# Designing a minibinder against Hfq

The target is the RNA-binding protein Hfq from Microvirga.

Target sequence: MSAQSISTLQDTFLKHLRDNRGEVTIFLANGIRLQGQIKSFDNFTVQLVRGNGTQIVYKHAISAIHPVEPVELTDPASLG

Starting binder: MKITQRQIERLLRKAQRKFPEYEEIFKEDVERARRKASSEEEYRYRLLYALMGFLSFPEVERELRQ

The predicted pose of the binder on its target:
């Protein structure tokens, strides 16, 4: 299994959360919880917005991301 | 990407240990993935995707590299 395949799945998940514009809770490794919508992301960071505020969160600091709505795979063939 | 049965079982157990209060959600995730999948490979992809929100990206990467 290649790192590119895993990276593609993770990107698809983040794109889904961004495009849904739904609220998520980001759990940081230090126990802090952040709430907001994912506006953008790149290879290293995720941009979280809440009201007029913006936070940049490093992916390595994220322990979990809980969307308010369940996330489902819409096109499983695109993963392979 | 091919996901083995061992890999998905380990990832499910990791999520269950991190979030024991979400056991009913995990049961629903498994049932939904089985219902929607047309193959065992598709089932494992669907279940992994449902678990992505409960696991860190490094946790998933380490498991799938084995």
């Amino acid at each position: 299994m290649s790192a590119q395949s895993i990276s593609t799945l993770q990107d698809t998940f983040l794109k889904h959360l961004r495009d849904n514009r739904g609220e998520v809770t980001i759990f940081l490794a230090n126990g802090i919880r952040l709430q907001g919508q994912i506006k953008s992301f790149d290879n290293f960071t995720v941009q979280l917005v809440r009201g007029n505020g913006t936070q940049i969160v490093y992916k390595h600091a994220i322990s979990a991301i809980h969307p308010v709505e369940p996330v489902e795979l819409t096109d499983p063939a695109s993963l392979g | 990407m091919k996901i083995t049965q061992r890999q998905i079982e380990r990832l499910l157990r990791k999520a269950q240990r991190k979030f024991p209060e979400y056991e009913e959600i995990f049961k629903e995730d498994v049932e939904r993935a089985r219902r929607k999948a047309s193959s065992e490979e598709e089932y494992r992809y669907r279940l992994l995707y449902a678990l992505m929100g409960f696991l860190s990206f490094p946790e998933v990467e380490r498991e799938l590299r084995q």

All structures and binding effects here are model predictions, and experiments might show otherwise.

## Arg46 to Val and Tyr49 to Gln

Binder Arg46 hydrogen-bonds to the backbone of target Leu73. Binder Tyr49 nestles among target Leu9, Thr12, Phe13 and Val71 through Leu73, hydrogen-bonding to His16 and the Thr12 backbone. What happens with Val and Gln in their places?

Result: Predicted binding is weaker, and the mutant has no reliable placement. Lost hydrogen bonds or aromatic packing could be responsible.

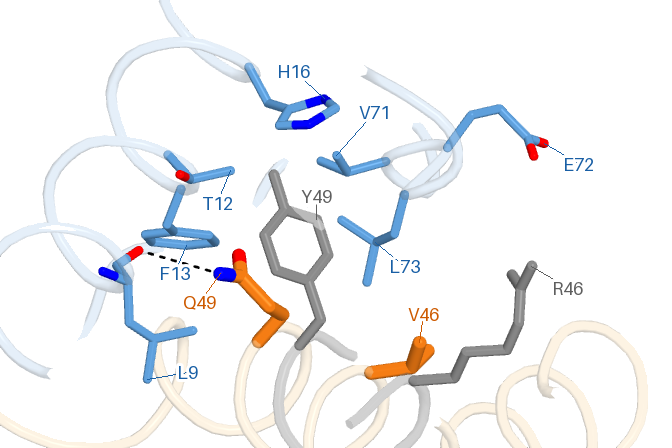
Arg46 to Val and Tyr49 to Gln, with old side chains gray, new ones orange, and target residues, including Phe13, His16 and Leu73, blue. Here and below, any dashes link polar atoms that lie close in one sampled model; some don't hold up in repeat predictions, and the text doesn't count them.

## Tyr45 to Phe and Arg46 to Gln

Binder Tyr45 only grazes target Leu79, while its neighbor Arg46 bonds to the target backbone. How do Phe and Gln compare?

Result: By the model, this mutant is less likely to bind. Its position is uncertain, and although both mutants so far remove Arg46, neither isolates its role.

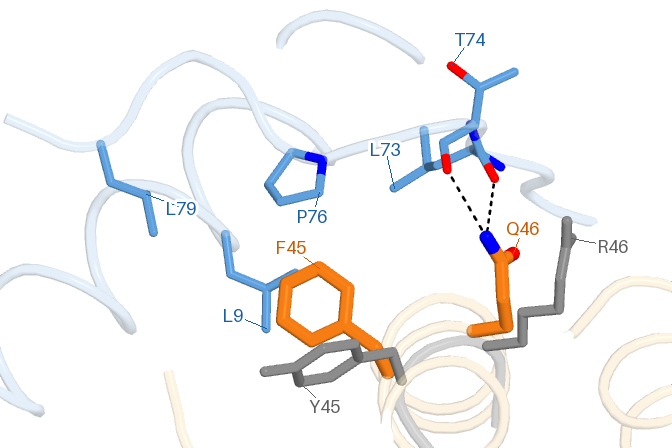
Tyr45 to Phe and Arg46 to Gln near target Leu73, Pro76 and Leu79.

## Phe57 to Leu

Binder Phe57 rests against target Gln10, Phe13, Leu14 and Lys59, and its backbone hydrogen-bonds to Gln10. What does the smaller, still hydrophobic Leu do?

Result: The mutation is expected to reduce affinity. No dependable complex emerges, perhaps because Leu cannot cover the same surface as a flat ring.

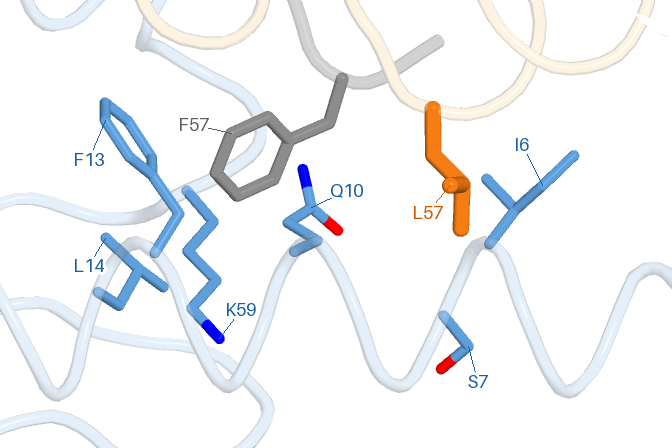
Phe57 to Leu beside target Gln10, Phe13, Leu14 and Lys59.

## Phe57 to Gln

Binder Phe57 has polar target neighbors, Gln10 and Lys59, as well as hydrophobic ones. How does a polar Gln fare here?

Result: Predicted binding is weaker, with the arrangement unresolved. Taken with Leu, this suggests that the site prefers a large aromatic side chain.

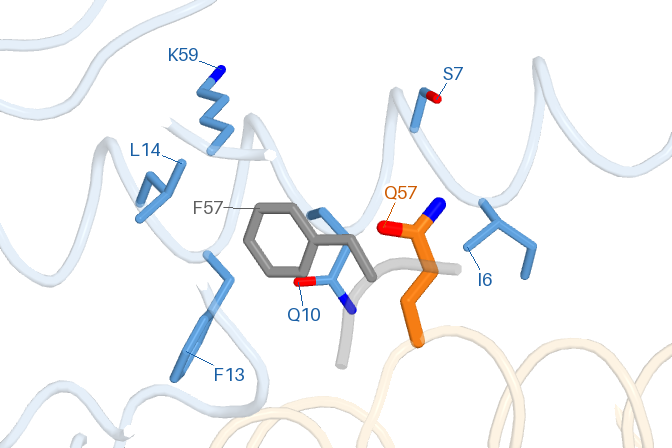
Phe57 to Gln beside target Gln10, Phe13, Leu14 and Lys59.

## Ile3 to Met and Arg32 to Tyr

Binder Ile3 has no steady target contact, while binder Arg32 lies against target Glu72. What follows when they become Met and Tyr?

Result: The model rates binding less likely and cannot settle on a complex. Removing a positive charge near target Glu72 may matter, but either mutation could be the cause.

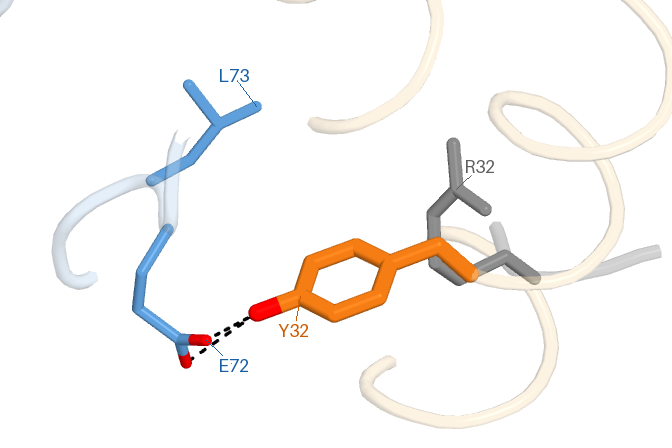
Arg32 to Tyr near target Glu72 and Leu73.

## Phe54 to Thr

Phe54, in the binder's third helix, leans on target His66. What is the effect of a small, branched Thr?

Result: Expected affinity falls, and the new contacts are uncertain. Thr plausibly gives up ring-to-ring packing, and it is generally less suited to helices.

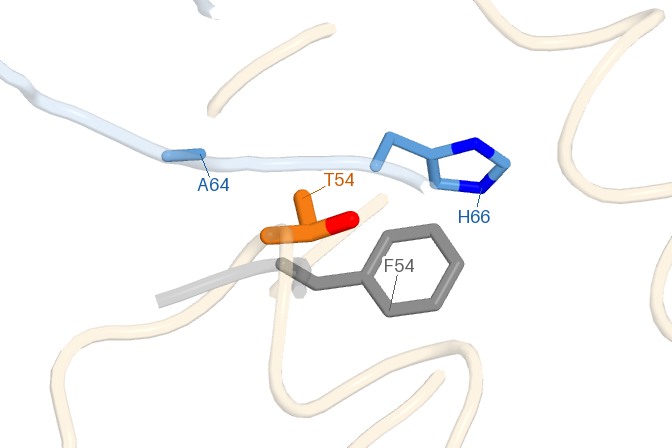
Phe54 to Thr beside target Ala64 and His66.

## Gly53 to Ser

Binder Gly53, in the same helix, makes a backbone-to-backbone hydrogen bond with target Ile65. What does adding the short side chain of Ser do?

Result: Predicted binding is stronger, and this mutant replaces the starting binder as the working design. The backbone bond remains. Binder Ile3 gains contact with target Met1, and binder Tyr45 with target Leu9 and Leu73, while binder Glu42 leaves target Pro76. Ser may steady the backbone while still fitting a tight space.

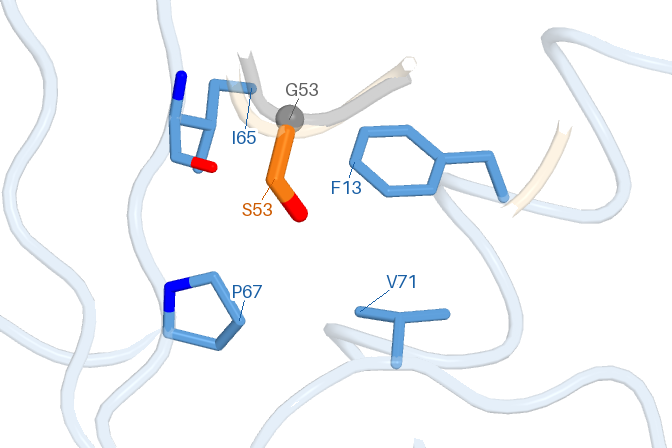
Gly53 to Ser near target Phe13, Ile65, Pro67 and Val71.

## Phe19 to Tyr

Phe19, in a binder loop, sits against target Ala64 and His66. What happens when Tyr adds a hydroxyl to the ring?

Result: Predicted binding is much weaker, with no trustworthy placement. The hydroxyl may crowd the site or become buried without a partner.

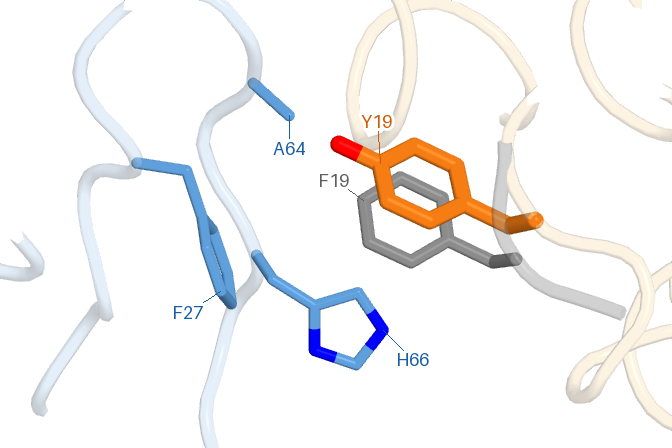
Phe19 to Tyr beside target Phe27, Ala64 and His66.

## Arg32 to His and Arg65 to Val

Binder Arg32 contacts target Glu72, and binder Arg65 brushes target Met1 and Ile6. How does a mutant with His and Val compare?

Result: It is far less likely to bind, by the model, and its geometry is unclear. Lost charge near target Glu72 is again a candidate, though never tested alone.

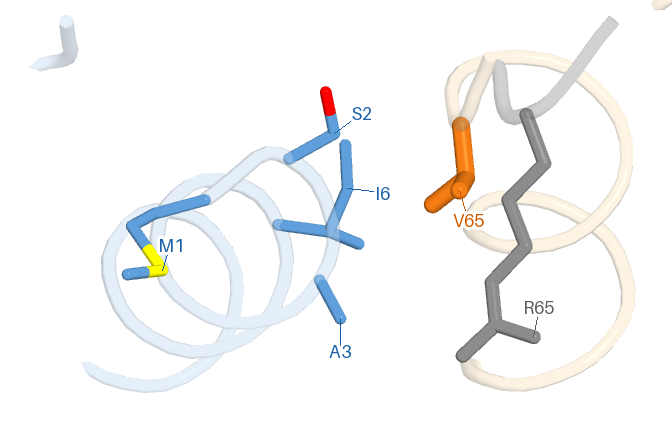
Arg65 to Val near target Met1 and Ile6.

## Met1 to Tyr and Leu64 to Tyr

Binder Met1 touches the target's Met1, Ser5 and Leu9. Binder Leu64 touches target Ile6 and Met1, sharing a backbone hydrogen bond with the latter. What if both become Tyr?

Result: The pair is expected to reduce affinity. Both positions, along with binder Ile3, lose target Met1, and binder Tyr49 loses target Thr12, although binder Val60 reaches target Ile6. The bulkier rings may unsettle the target's N-terminus.

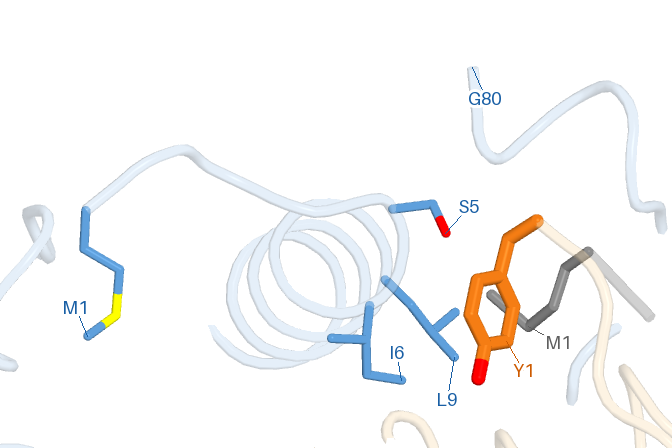
Binder Met1 to Tyr near target Met1, Ser5 and Leu9.

## Ser53 to Trp

Binder Ser53 holds the backbone hydrogen bond to target Ile65. What does the much larger Trp do here?

Result: Predicted binding is far weaker, and no clear complex forms in the model. Trp probably needs more room than the closely paired backbones allow.

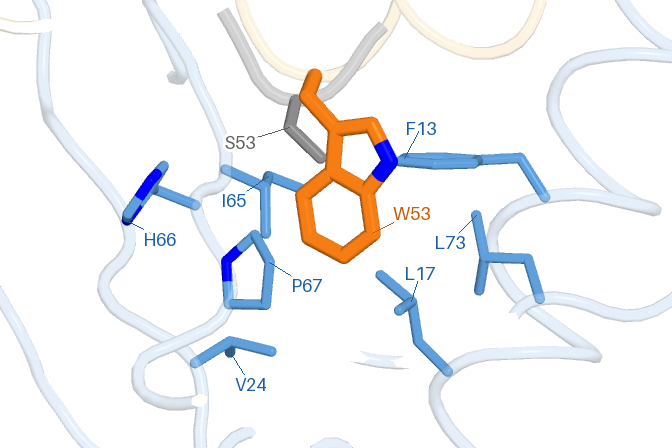
Ser53 to Trp among target Phe13, Leu17, Ile65 and Pro67.

## Phe19 to His

Binder Phe19 presents a nonpolar ring to target Ala64 and His66. How does the smaller, polar ring of His compare?

Result: Expected affinity drops sharply, leaving the contacts undetermined. Since Tyr and His both add polarity, this site seems to prefer a purely hydrophobic ring.

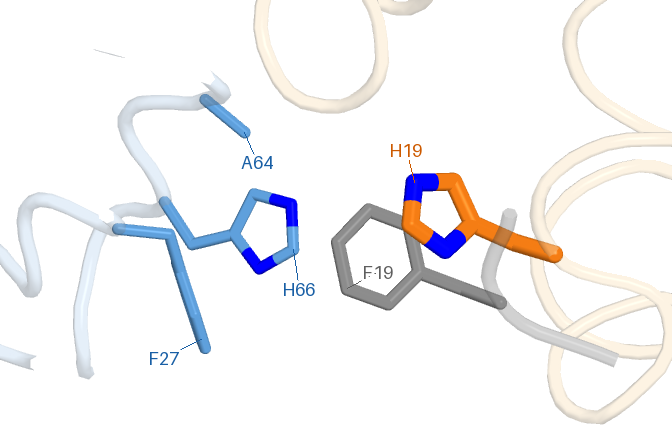
Phe19 to His beside target Phe27, Ala64 and His66.

## Tyr45 to Leu

In the working design, Tyr45 on the third helix meets target Leu9, Leu73 and Leu79 and hydrogen-bonds to the backbone of target Ser78. What happens with Leu?

Result: Predicted binding is much stronger, and the mutation is carried forward. Leu45 fits against target Leu73, Pro76 and Leu79. Binder Lys18, Glu42 and Arg65 gain packing with target Ser63, Pro76 and Ile6, respectively, while binder Met1 loses target Leu9. A compact aliphatic side chain may match this nonpolar patch well enough to outweigh the lost hydrogen bond.

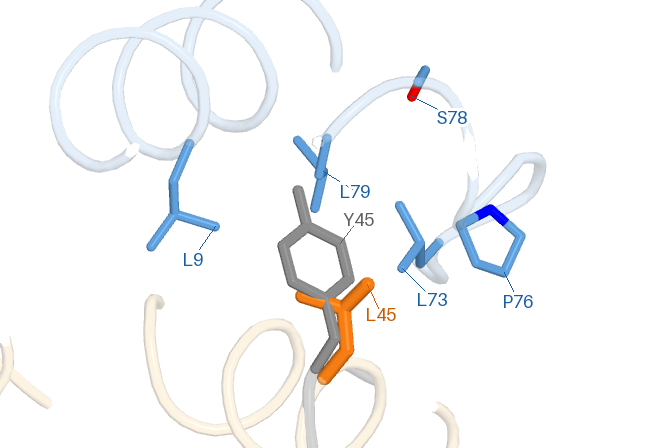
Tyr45 to Leu near target Leu73, Pro76, Ser78 and Leu79.

## Lys18 to Ser

Lys18, in the binder's first helix, lies along target Ser63 and hydrogen-bonds to its backbone and side chain. How does Ser fare instead?

Result: The mutant is less likely to bind, by the model. Ser18 makes no lasting target contact, probably because it is too short to reach.

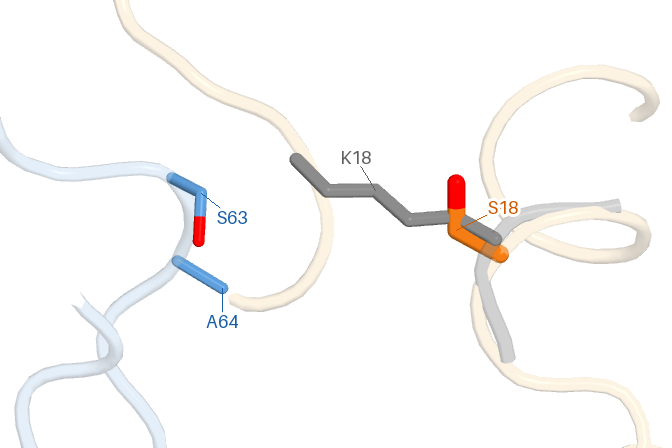
Lys18 to Ser near target Ser63 and Ala64.

## Ala50 to Ser

Binder Ala50 lies in the third helix without a steady target contact. What does the added hydroxyl of Ser do?

Result: Predicted binding is about the same, so Ala stays. Ser50 also makes no steady contact, which may explain the tolerance, though binder Lys18 loses its packing against target Ser63.

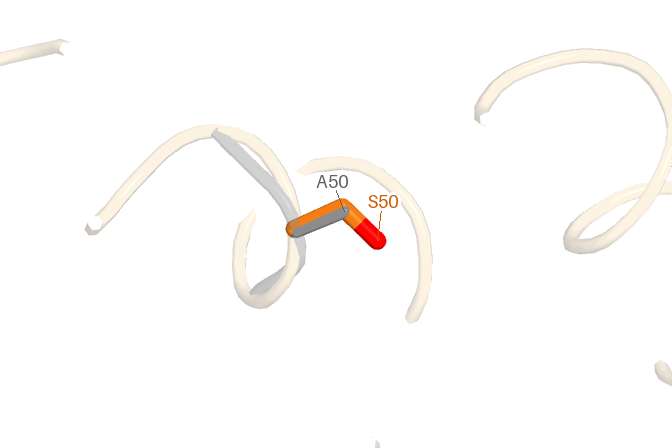
Ala50 to Ser, with no target residue close enough to draw.

## Phe54 to Tyr

Binder Phe54 rests its ring on target His66. What happens when it becomes Tyr?

Result: Expected affinity is essentially unchanged, and the working design keeps Phe. Tyr54 still touches target His66, to which the backbone of binder Ser53 gains a hydrogen bond. Set beside the Thr mutant, this suggests that the ring is what matters.

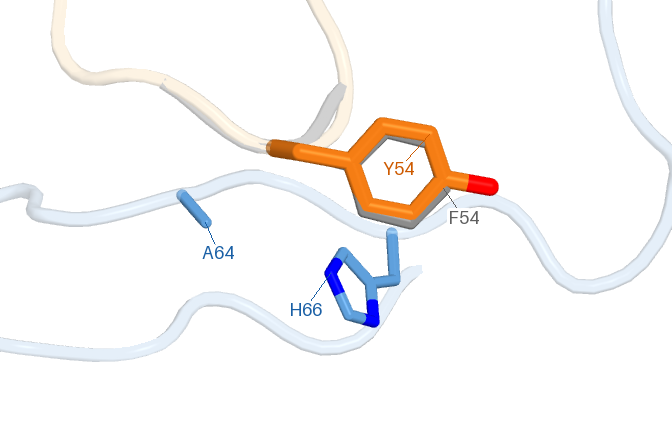
Phe54 to Tyr beside target Ala64 and His66.

## Tyr49 to Val

Binder Tyr49 spans target Leu9, Thr12, Phe13 and Val71 through Leu73, and hydrogen-bonds to target His16. How does a compact, hydrophobic Val compare?

Result: Predicted binding is weaker. Val49 keeps only target Val71 and Leu73, while binder Arg32 picks up target Pro70. Val appears too short to bridge the target's helix and loop, and it has no hydroxyl to offer His16.

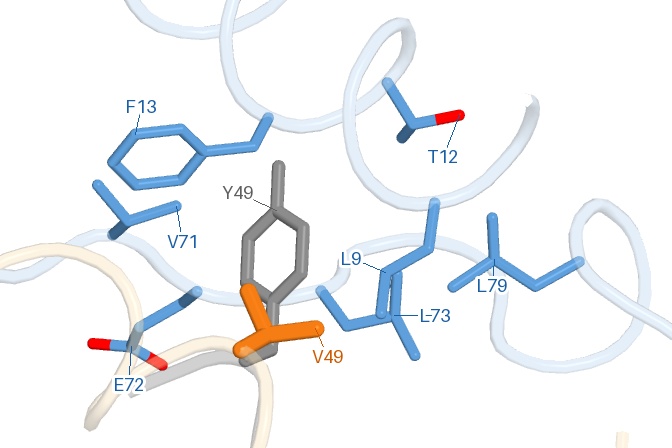
Tyr49 to Val among target Leu9, Phe13, Val71 and Leu73.

## Tyr22 to Lys and Pro58 to Glu

Tyr22, in a binder loop, touches target His66, while Pro58 in the binder's fourth helix has no steady target contact. What do Lys and Glu do together?

Result: They are expected to enhance affinity, and both join the working design. Lys22 still touches target His66, and Glu58 finds no steady target partner. Binder Phe57 trades target Phe13 for Ile62 and Ile65, and binder Lys18 loses packing against target Ser63. Replacing Pro may let the neighboring Phe57 resettle, but neither mutation can be credited alone.

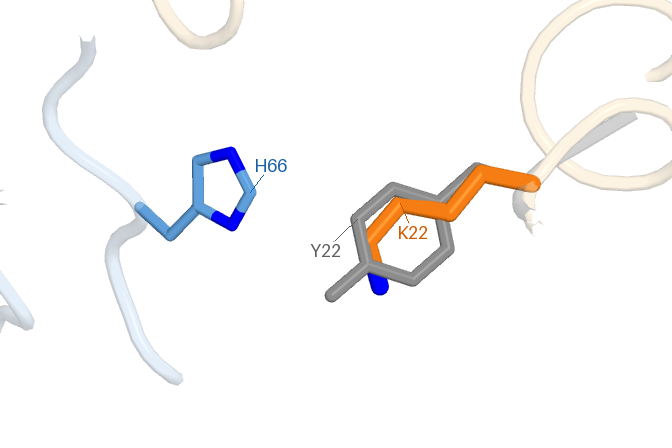
Tyr22 to Lys beside target His66.

## Leu64 to Ala

Leu64, in the binder's fourth helix, contacts target Met1 and Ile6 and shares a backbone hydrogen bond with that Met1. What is the effect of Ala?

Result: The model finds binding far less likely and gives no reliable placement. Ala probably leaves too little hydrophobic surface to hold the target's N-terminal segment.

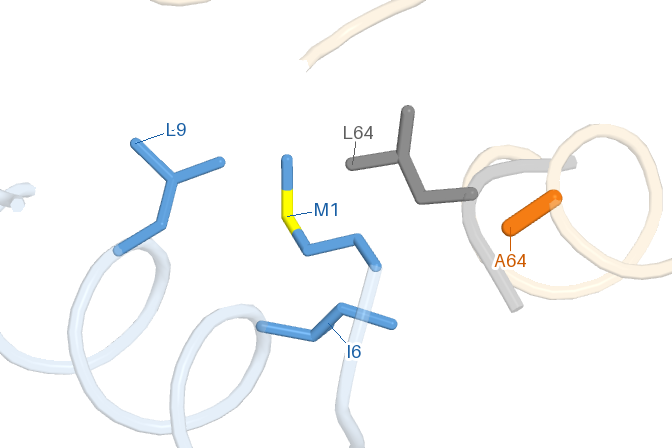
Leu64 to Ala, laid onto the earlier design's pose, near target Met1, Ile6 and Leu9.

## The final design and what Hfq wants

The best design overall carries Tyr22 to Lys, Tyr45 to Leu, Gly53 to Ser and Pro58 to Glu. Its predicted binding is much stronger than the starting binder's, and its interface is modelled with confidence.

Final sequence: MKITQRQIERLLRKAQRKFPEKEEIFKEDVERARRKASSEEEYRLRLLYALMSFLSFEEVERELRQ

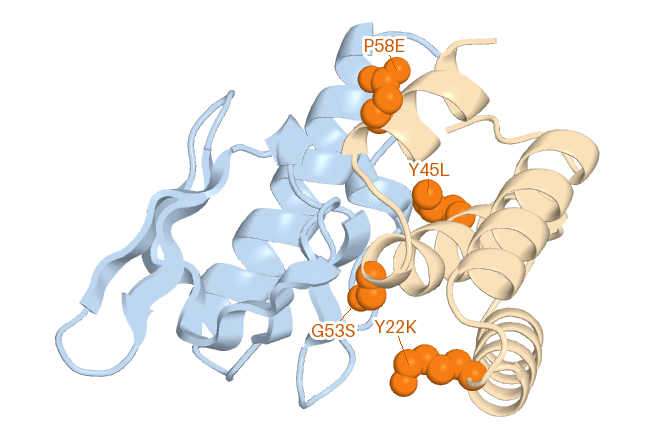
The final complex, with the target pale blue, the binder pale orange, and side chains that differ from the start as orange spheres.

The predictions favor hydrophobic side chains matched in shape to each site. On the binder, these are Leu45 against target Leu73, Pro76 and Leu79, Tyr49 bridging the target's helix and loop, Phe57 beside target Gln10 and Leu14, and Leu64 against target Met1 and Ile6. Near target His66, binder position 19 does best with Phe, while position 54 accepts Phe or Tyr.

Along the target's strand, they favor a small Ser at binder position 53, whose backbone pairs with target Ile65, and a long Lys at position 18 to reach target Ser63. Binder Lys22 and Glu58 are supported only as a pair, and the case for keeping binder Arg32 and Arg46 also rests on double mutants.

The predictions argue against bulk at binder position 53, polar rings at 19, and smaller side chains at 18, 49, 54, 57 and 64.